Binder design against the HTH marR-type domain-containing protein from Erythrobacteraceae

Target sequence: MKKILSQFAAAFGQAGIQVFTVEGRIIIHLISNGESRIKELLLASGSSYRGFYLALERLKAKGIVTSELDPHDRRARRIKLTQHDATRKLDELA
Starting binder sequence: SEEEREEEIRELIRLFITMSRLAIKYFGFSKELVREWARRFKKQIKRLKSRKLKRLRRDFKSVFKMVANDESLSEEDREVGREAYRELQ

A model of the two together, with the target as the first chain:
Amino acid sequence: MKKILSQFAAAFGQAGIQVFTVEGRIIIHLISNGESRIKELLLASGSSYRGFYLALERLKAKGIVTSELDPHDRRARRIKLTQHDATRKLDELA
Amino acid sequence: SEEEREEEIRELIRLFITMSRLAIKYFGFSKELVREWARRFKKQIKRLKSRKLKRLRRDFKSVFKMVANDESLSEEDREVGREAYRELQ
């Protein structure tokens, strides 16, 4: 399913249309690349810092992502999917 | 013709919504988020020139062929992919 989502997103880019919101681009990046740092997500989001921060806070408030301090760099935060990790869907049946 | 173009746009919008429902099911995107994506898609697809619209149709056809063949999806959802692929023929 990850490849399907990636190909779907690529179709819009090739057509020159911007469908996904800042929240959407953050989630898609996390699905594709896994746990990521704030700086990486900001770049992937294509948003201003304020727009990115608001979107990230909305995702945290909804329980979709979590923020953790990097154990090797206490100034850096890592963001990961919590409720909608596609890799966990098949394991829910256990 | 303009009528054929409008019909193709309506078809691609319906198929966008179909793929969005699968995205909600398998990745847990909220309906609020997907509704905004649909709004943006509807607005922008109306501005696409014929060449870009044909490319988008071709890319959607490829995507739904992948849905039809993805063993990680339920049989019901693979059938959704097959139906969409046939509509795009």
């Amino acid at each position: 399913m990850k490849k399907i989502l990636s190909q779907f997103a690529a179709a819009f880019g090739q057509a020159g249309i911007q469908v996904f919101t800042v929240e959407g681009r953050i989630i898609i990046h996390l699905i594709s690349n896994g746990e990521s740092r704030i700086k990486e997500l900001l770049l992937a989001s294509g948003s201003s810092y304020r727009g990115f921060y608001l979107a990230l806070e909305r995702l945290k408030a909804k329980g979709i992502v979590t923020s953790e301090l990097d154990p090797h760099d206490r100034r850096a935060r890592r963001i990961k999917l919590t409720q909608h990790d596609a890799t966990r869907k098949l394991d829910e049946l256990a | 013709s303009e009528e054929e173009r409008e019909e193709e746009i309506r078809e691609l919008i319906r198929l966008f919504i179909t793929m969005s429902r699968l995205a909600i099911k398998y990745f847990g995107f909220s309906k609020e988020l997907v509704r905004e994506w649909a709004r943006r898609f509807k607005k922008q697809i109306k501005r696409l020139k014929s060449r870009k619209l044909k490319r988008l149709r071709r890319d959607f056809k490829s995507v739904f062929k992948m849905v039809a063949n993805d063993e990680s999806l339920s049989e019901e959802d693979r059938e959704v992919g097959r139906e969409a692929y046939r509509e795009l023929q």

Every structure and every outcome below is computed rather than measured, so whether any of these designs really binds is unknown.

1. What happens when the binder takes F27L in helix 1, E36D in helix 2 and F60L in helix 3 together? This mutant is predicted to weaken binding, and the starting design remains the incumbent. L27 still reaches the target's M1, L5 and I31, as F27 does. The shorter D36 only grazes T21, which E36 contacts properly, and L60 keeps F8 but loses F12. Binder residues R40 and R55 also lose hydrogen bonds, to the backbone of F20 and to Q14. Lost polar and apolar contacts may both contribute, but the three replacements cannot be separated.

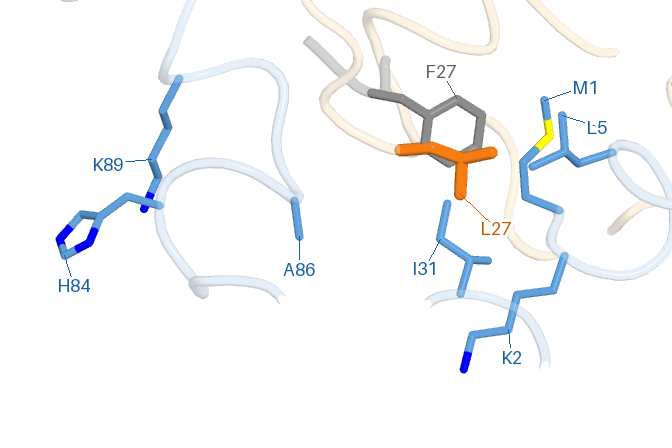
Close-up of F27L, with the old side chain gray, the new one orange, and target residues M1, K2, L5, I31, H84, A86 and K89 blue. These views use one predicted model apiece and draw its polar contacts as dashes; the text counts only contacts that most of the models share.

2. Can A23L in helix 1 be combined with E32D and L33F at the start of helix 2? The combination is predicted to strengthen binding, and all three replacements carry forward in the new incumbent. A23 has no steady contact with the target, whereas L23 rests against L5 and F8. Position 32 touches nothing steadily before or after. L33 sits by T21 and E23, while F33 meets E23, I27, L59 and I64. The likely gain is extra apolar contact from the two larger side chains, though the trial does not say which matters more.

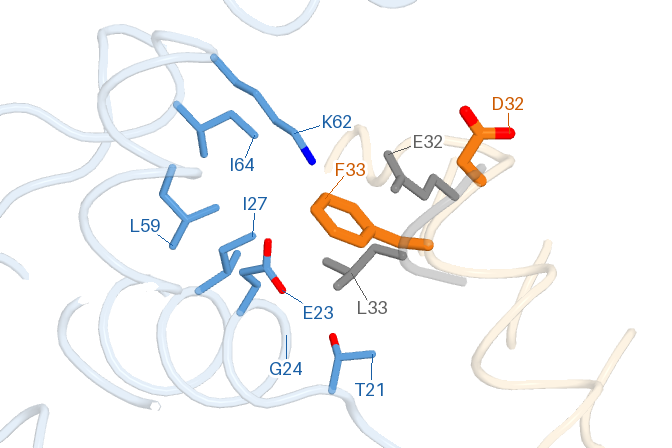
Close-up of L33F and E32D, with target residues T21, E23, G24, I27, L59, K62 and I64.

3. How does the incumbent respond to F27Y in helix 1 plus E36D, R40K and Q44Y along helix 2? The complex is predicted to be strongly destabilized, so the incumbent stays. Y27 keeps the contacts of F27 and adds side-chain hydrogen bonds to the backbone of the target's M1 and K2. Elsewhere the polar network thins: R40 gives up its bond to the backbone of F20, Q44 its bond to the backbone of Q18, and the unchanged W37 its bond to T21. Position 36 only grazes T21 either way. The new bonds apparently do not make up for the lost ones, but no single replacement can be blamed.

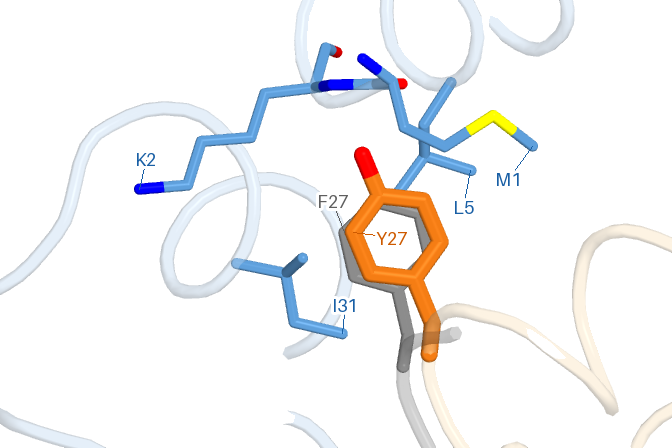
Close-up of F27Y, with target residues M1, K2, L5 and I31.

4. What does L56E, a single replacement in helix 3, do? It is predicted to weaken binding greatly, and the incumbent is unchanged. L56 lies against the target's A11, F12 and A15, an apolar patch. The mutant's interface is not predicted with confidence, so E56 has no contacts worth reading. A negative charge is probably a poor fit among such apolar neighbors.

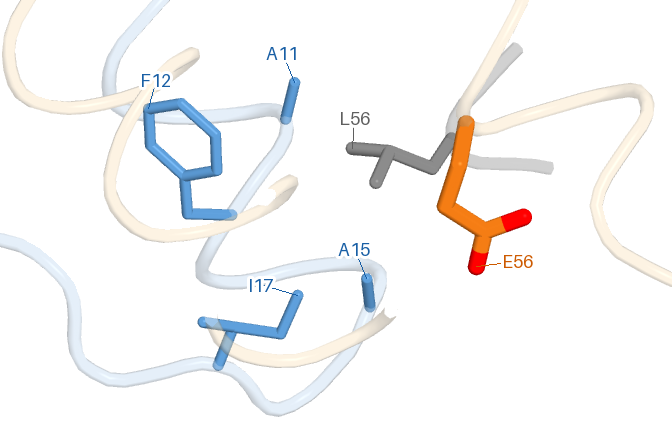
Close-up of L56E, the variant laid onto the earlier design's pose, with target residues A11, F12, A15 and I17.

5. Do G28L in the loop after helix 1, E36G and W37A in helix 2, and D59E in helix 3 work as a set? Together they are predicted to strengthen binding, and all four join the incumbent. The contacts do not clearly explain this. W37 touches V19, F20 and G24 and hydrogen-bonds to T21, while A37 keeps only F20. G36 loses a marginal touch on T21, L28 grazes T87 just as G28 does, and E59 stays on A11 like D59. Meanwhile F33 moves onto F20 and G24, leaving E23 and I27. Perhaps removing the bulky tryptophan makes room for that, but the set is not taken apart.

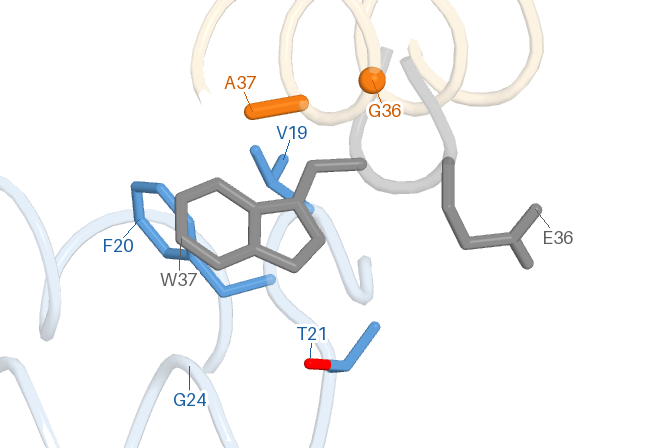
Close-up of W37A and E36G, with target residues V19, F20, T21 and G24.

6. What if F41E and Q44K in helix 2 are joined by L73I in the loop near the end of the binder? This mutant is predicted to bind far more weakly, and the incumbent holds. F41 contacts F12, I17 and V19; E41 touches I17 and Q18 instead. K44 keeps I17 but loses both the packing on Q18 and the hydrogen bond to its backbone. I73 no longer meets M1 as L73 does, and the whole binding pose shifts. Placing a charge where an aromatic ring meets apolar residues is a plausible cause, though not an isolated one.

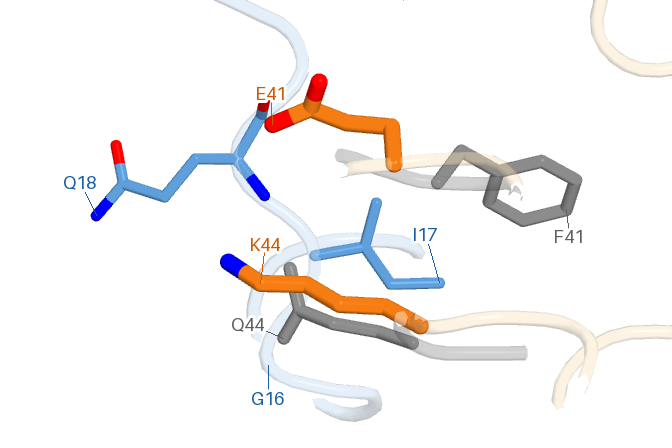
Close-up of F41E and Q44K, the old binder laid onto the new pose, with target residues G16, I17 and Q18.

7. Is the leucine in helix 1 needed, or will L23A do as well? The replacement is predicted to weaken binding, so L23 stays in the incumbent. L23 rests on the target's L5 and F8, and A23 reaches neither steadily. With nothing else changed, the lost apolar contact is the natural explanation.

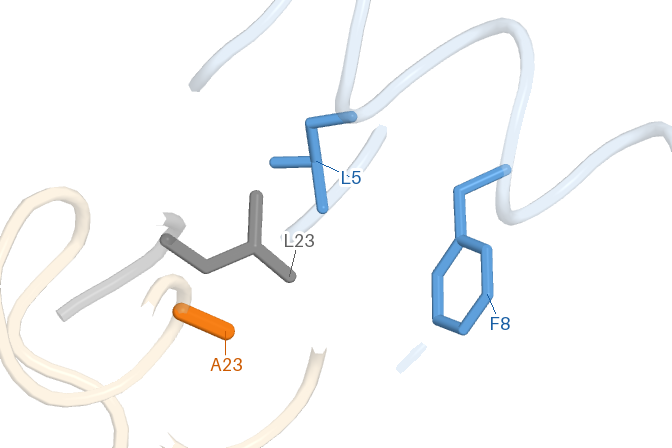
Close-up of L23A, with target residues L5 and F8.

8. Does position 33, near the start of helix 2, need its aromatic ring, or is F33L enough? The complex is predicted to be destabilized, and F33 is kept. In the incumbent, F33 now lies against F20, G24, T87 and L90; L33 only grazes G24 and I27. K52 gains a hydrogen bond to the backbone of Q14, which evidently does not compensate. The smaller side chain probably gives up too much contact.

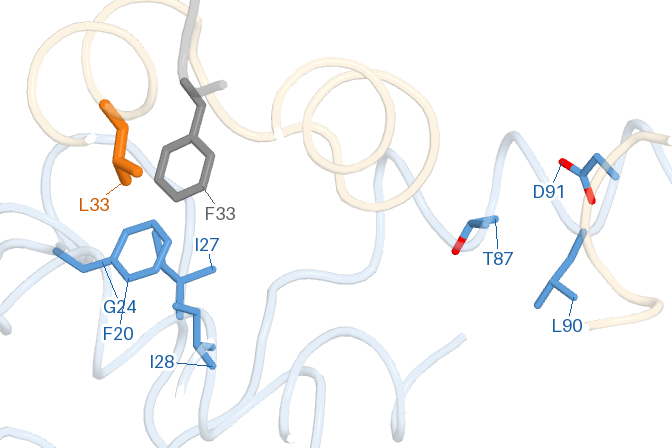
Close-up of F33L, with target residues F20, G24, I27, I28, T87, L90 and D91.

9. The same question applies in helix 1: how does F16L fare? It is predicted to weaken binding, and the incumbent keeps F16. F16 touches F8, F12 and V19, while L16 holds the two phenylalanines but loses V19. The unchanged L56 also loses F12. New contacts appear around the binder's 28–30 loop, including a bond from the backbone of L28 to T87, yet the outcome is still worse. Lower bulk and the missing ring are likely reasons.

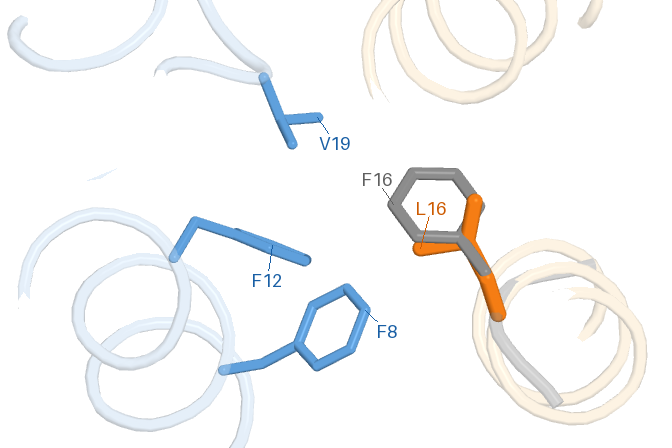
Close-up of F16L, with target residues F8, F12 and V19.

10. Can L23M and Y26F in helix 1 be made alongside A37H and R40F in helix 2? The mutant is predicted to bind far more weakly, leaving the incumbent in place. Before the change, L23 meets L5 and F8, Y26 meets M1, A37 meets F20, and R40 both touches V19 and hydrogen-bonds to its backbone. None of the four new side chains is placed confidently. Phenylalanine cannot make that side-chain hydrogen bond, which may matter, but the four changes arrive together.

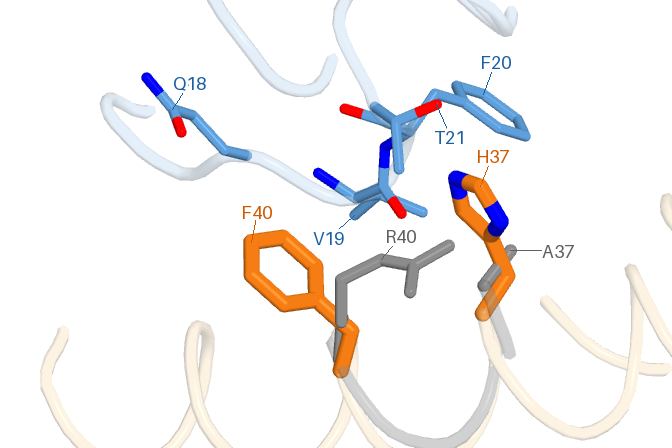
Close-up of R40F and A37H, the variant laid onto the earlier design's pose, with target residues Q18, V19, F20 and T21.

11. What follows from L28G in the loop, D32E and F33E in helix 2, and E59D in helix 3? Binding is predicted to weaken, and the incumbent is retained. F33 loses F20, G24, T87 and L90, with E33 finding no steady partner. G28 grazes K89 where L28 grazes T87, and D59 stays on A11. E32 no longer sits near the like-charged D91, a relief that does not rescue the mutant. Losing the apolar ring at 33 is the most visible change, though not a proven cause.

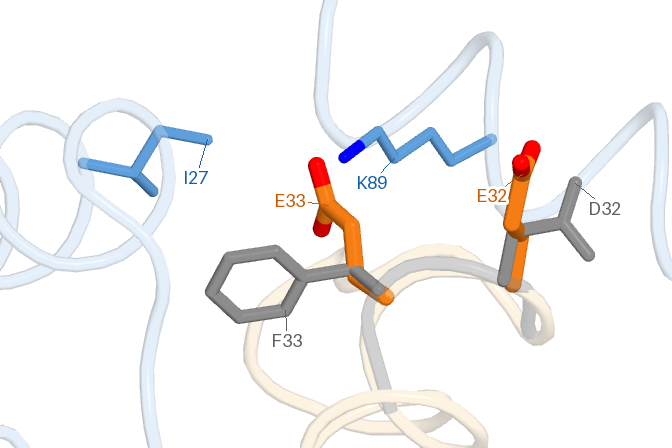
Close-up of F33E and D32E, the old binder laid onto the new pose, with target residues I27 and K89.

12. How do Y26F in helix 1, F29D in the loop, A37G in helix 2 and M66L in helix 3 behave as a group? They are predicted to destabilize the complex greatly, so none is adopted. F26 keeps M1 and adds K89, and L66 matches M66 on K3, I4 and Q7. In contrast, F29 leaves L5, I28, I31 and T87, with D29 only grazing K62, and G37 all but loses the target. The pose shifts as well. An acidic side chain suits that largely apolar pocket poorly, a likely but unisolated contributor.

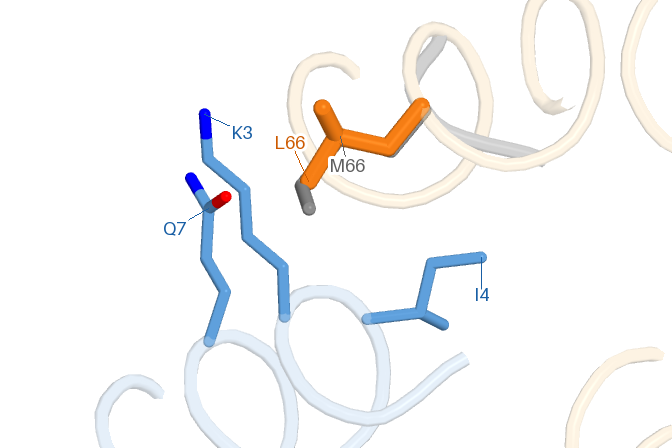
Close-up of M66L, the old binder laid onto the new pose, with target residues K3, I4 and Q7.

13. What does R40M do on its own in helix 2? It is predicted to weaken binding greatly, and R40 remains in the incumbent. The arginine lies on V19 and hydrogen-bonds to its backbone; the methionine's position is not predicted with confidence. Methionine is uncharged and cannot supply that bond, which probably accounts for much of the loss.

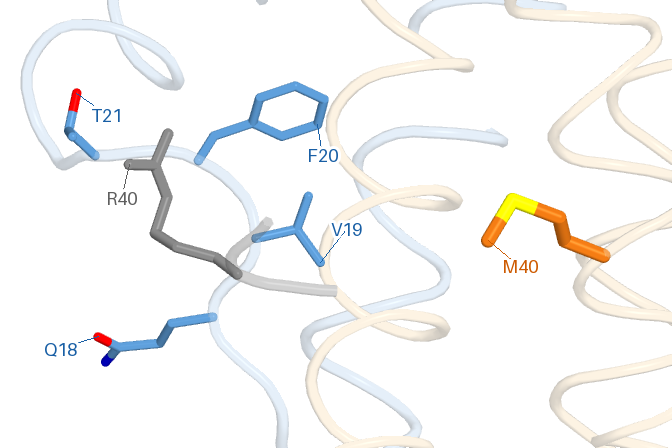
Close-up of R40M, the variant laid onto the earlier design's pose, with target residues Q18, V19, F20 and T21.

14. Would a hydroxyl on the ring help, as in F33Y? The predicted strength of binding is about the same, so the incumbent is not replaced. Y33 keeps F20, leaves G24, T87 and L90, and picks up T21 and A94. It also hydrogen-bonds to T21, both to the side chain and to the backbone. The polar gains and the lost contacts may roughly cancel.

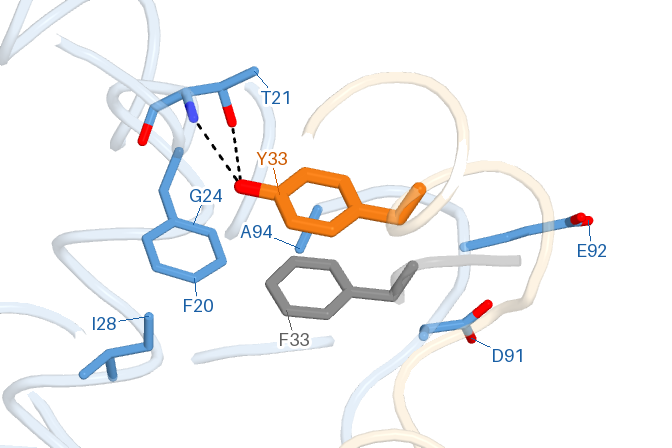
Close-up of F33Y, with target residues F20, T21, G24, I28, D91, E92 and A94.

15. And if F33Y comes with Q44D in helix 2, F60E in helix 3 and D70R in the loop beyond it? This mutant is predicted to bind far more weakly, and the incumbent stands. None of the new side chains has a trustworthy position. What is at stake is clear from the incumbent: Q44 and D70 hydrogen-bond to the backbones of Q18 and M1, and F60 lies against F8 and F12. A charge facing those two rings is a plausible problem, but the replacements are not separated.

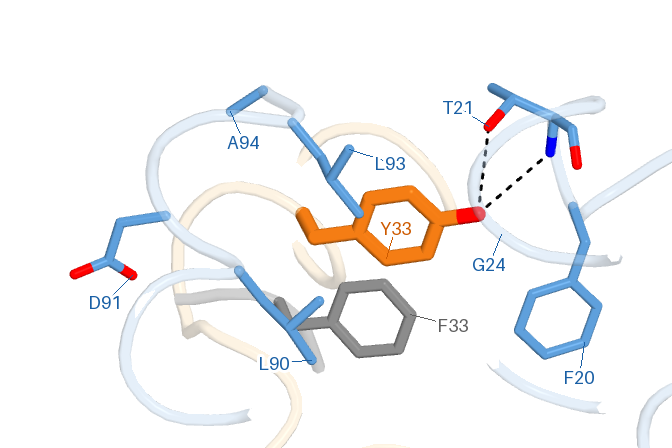
Close-up of F33Y, with target residues F20, T21, G24, L90, D91, L93 and A94.

16. Do F16M in helix 1 and A37L and R40Q in helix 2 fit together? The complex is predicted to be much less stable, and the incumbent is kept. F16 meets F8, F12 and V19, A37 meets F20, and R40 holds the backbone of V19. The model gives no reliable placement for M16, L37 or Q40. Loss of the arginine's charge and reach may contribute, but the trial cannot assign the blame.

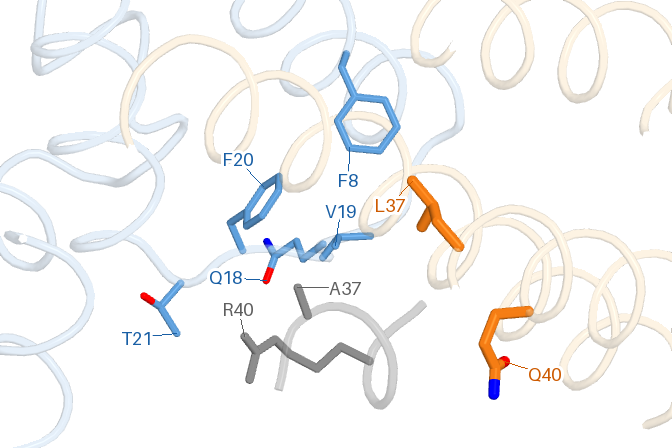
Close-up of R40Q and A37L, the variant laid onto the earlier design's pose, with target residues F8, Q18, V19, F20 and T21.

17. What if F27 in helix 1 shrinks to valine, F27V? The replacement is predicted to strengthen binding, and V27 enters the incumbent. The contacts do not explain it: F27 touches M1, K2, L5 and I31, whereas V27 keeps only I31, and R55 loses its hydrogen bond to Q14. Contact count alone is evidently a poor guide here.

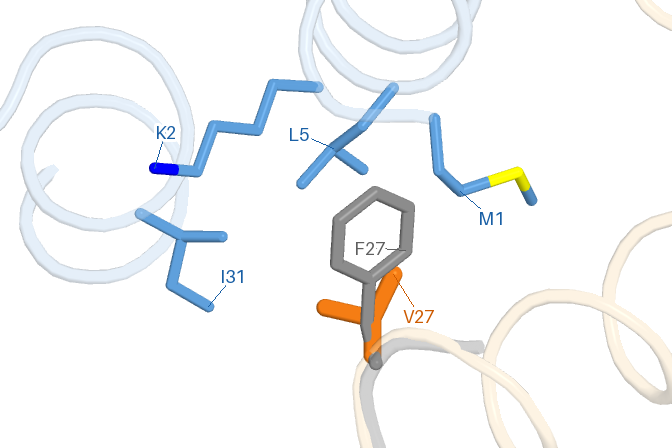
Close-up of F27V, with target residues M1, K2, L5 and I31.

That last mutant is the overall best. It differs from the starting design by A23L, F27V, G28L, E32D, L33F, E36G, W37A and D59E, and is predicted to bind far more strongly.

Final binder sequence: SEEEREEEIRELIRLFITMSRLLIKYVLFSKDFVRGAARRFKKQIKRLKSRKLKRLRREFKSVFKMVANDESLSEEDREVGREAYRELQ

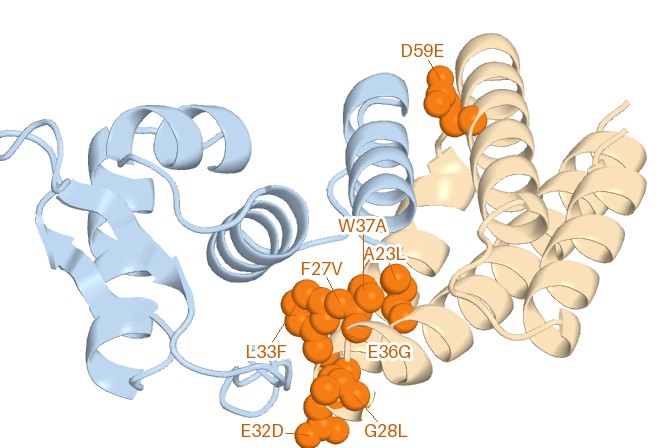
The whole final complex, with the target pale blue, the binder pale orange, and the side chains that differ from the start shown as orange spheres.

What does this target want from a binder? The predictions favor apolar side chains against its apolar helix faces. The clearest evidence comes from single replacements: F16 against F8, F12 and V19; L23 against L5 and F8; and L56 against A11, F12 and A15. Trimming either of the first two costs binding, and a negative charge at 56 costs far more. Position 33 favors an aromatic residue, with phenylalanine and tyrosine about equal when swapped alone and leucine worse.

Polar contacts matter too. The predictions favor arginine at 40, bonded to the backbone of V19: methionine alone is far worse, and lysine, phenylalanine and glutamine all appear in mutants that fare far worse. Q44 and D70, bonded to the backbones of Q18 and M1, look worth keeping, but their replacements were only tried in groups.

Bigger is not always better. Valine is favored over phenylalanine at 27, while leucine and tyrosine there were never tested alone. Alanine at 37 arrived in a successful group, so its own share is unknown. Avoid acidic residues at 56 and, more tentatively, at 29, 33, 41 and 60, where the evidence comes only from combined replacements.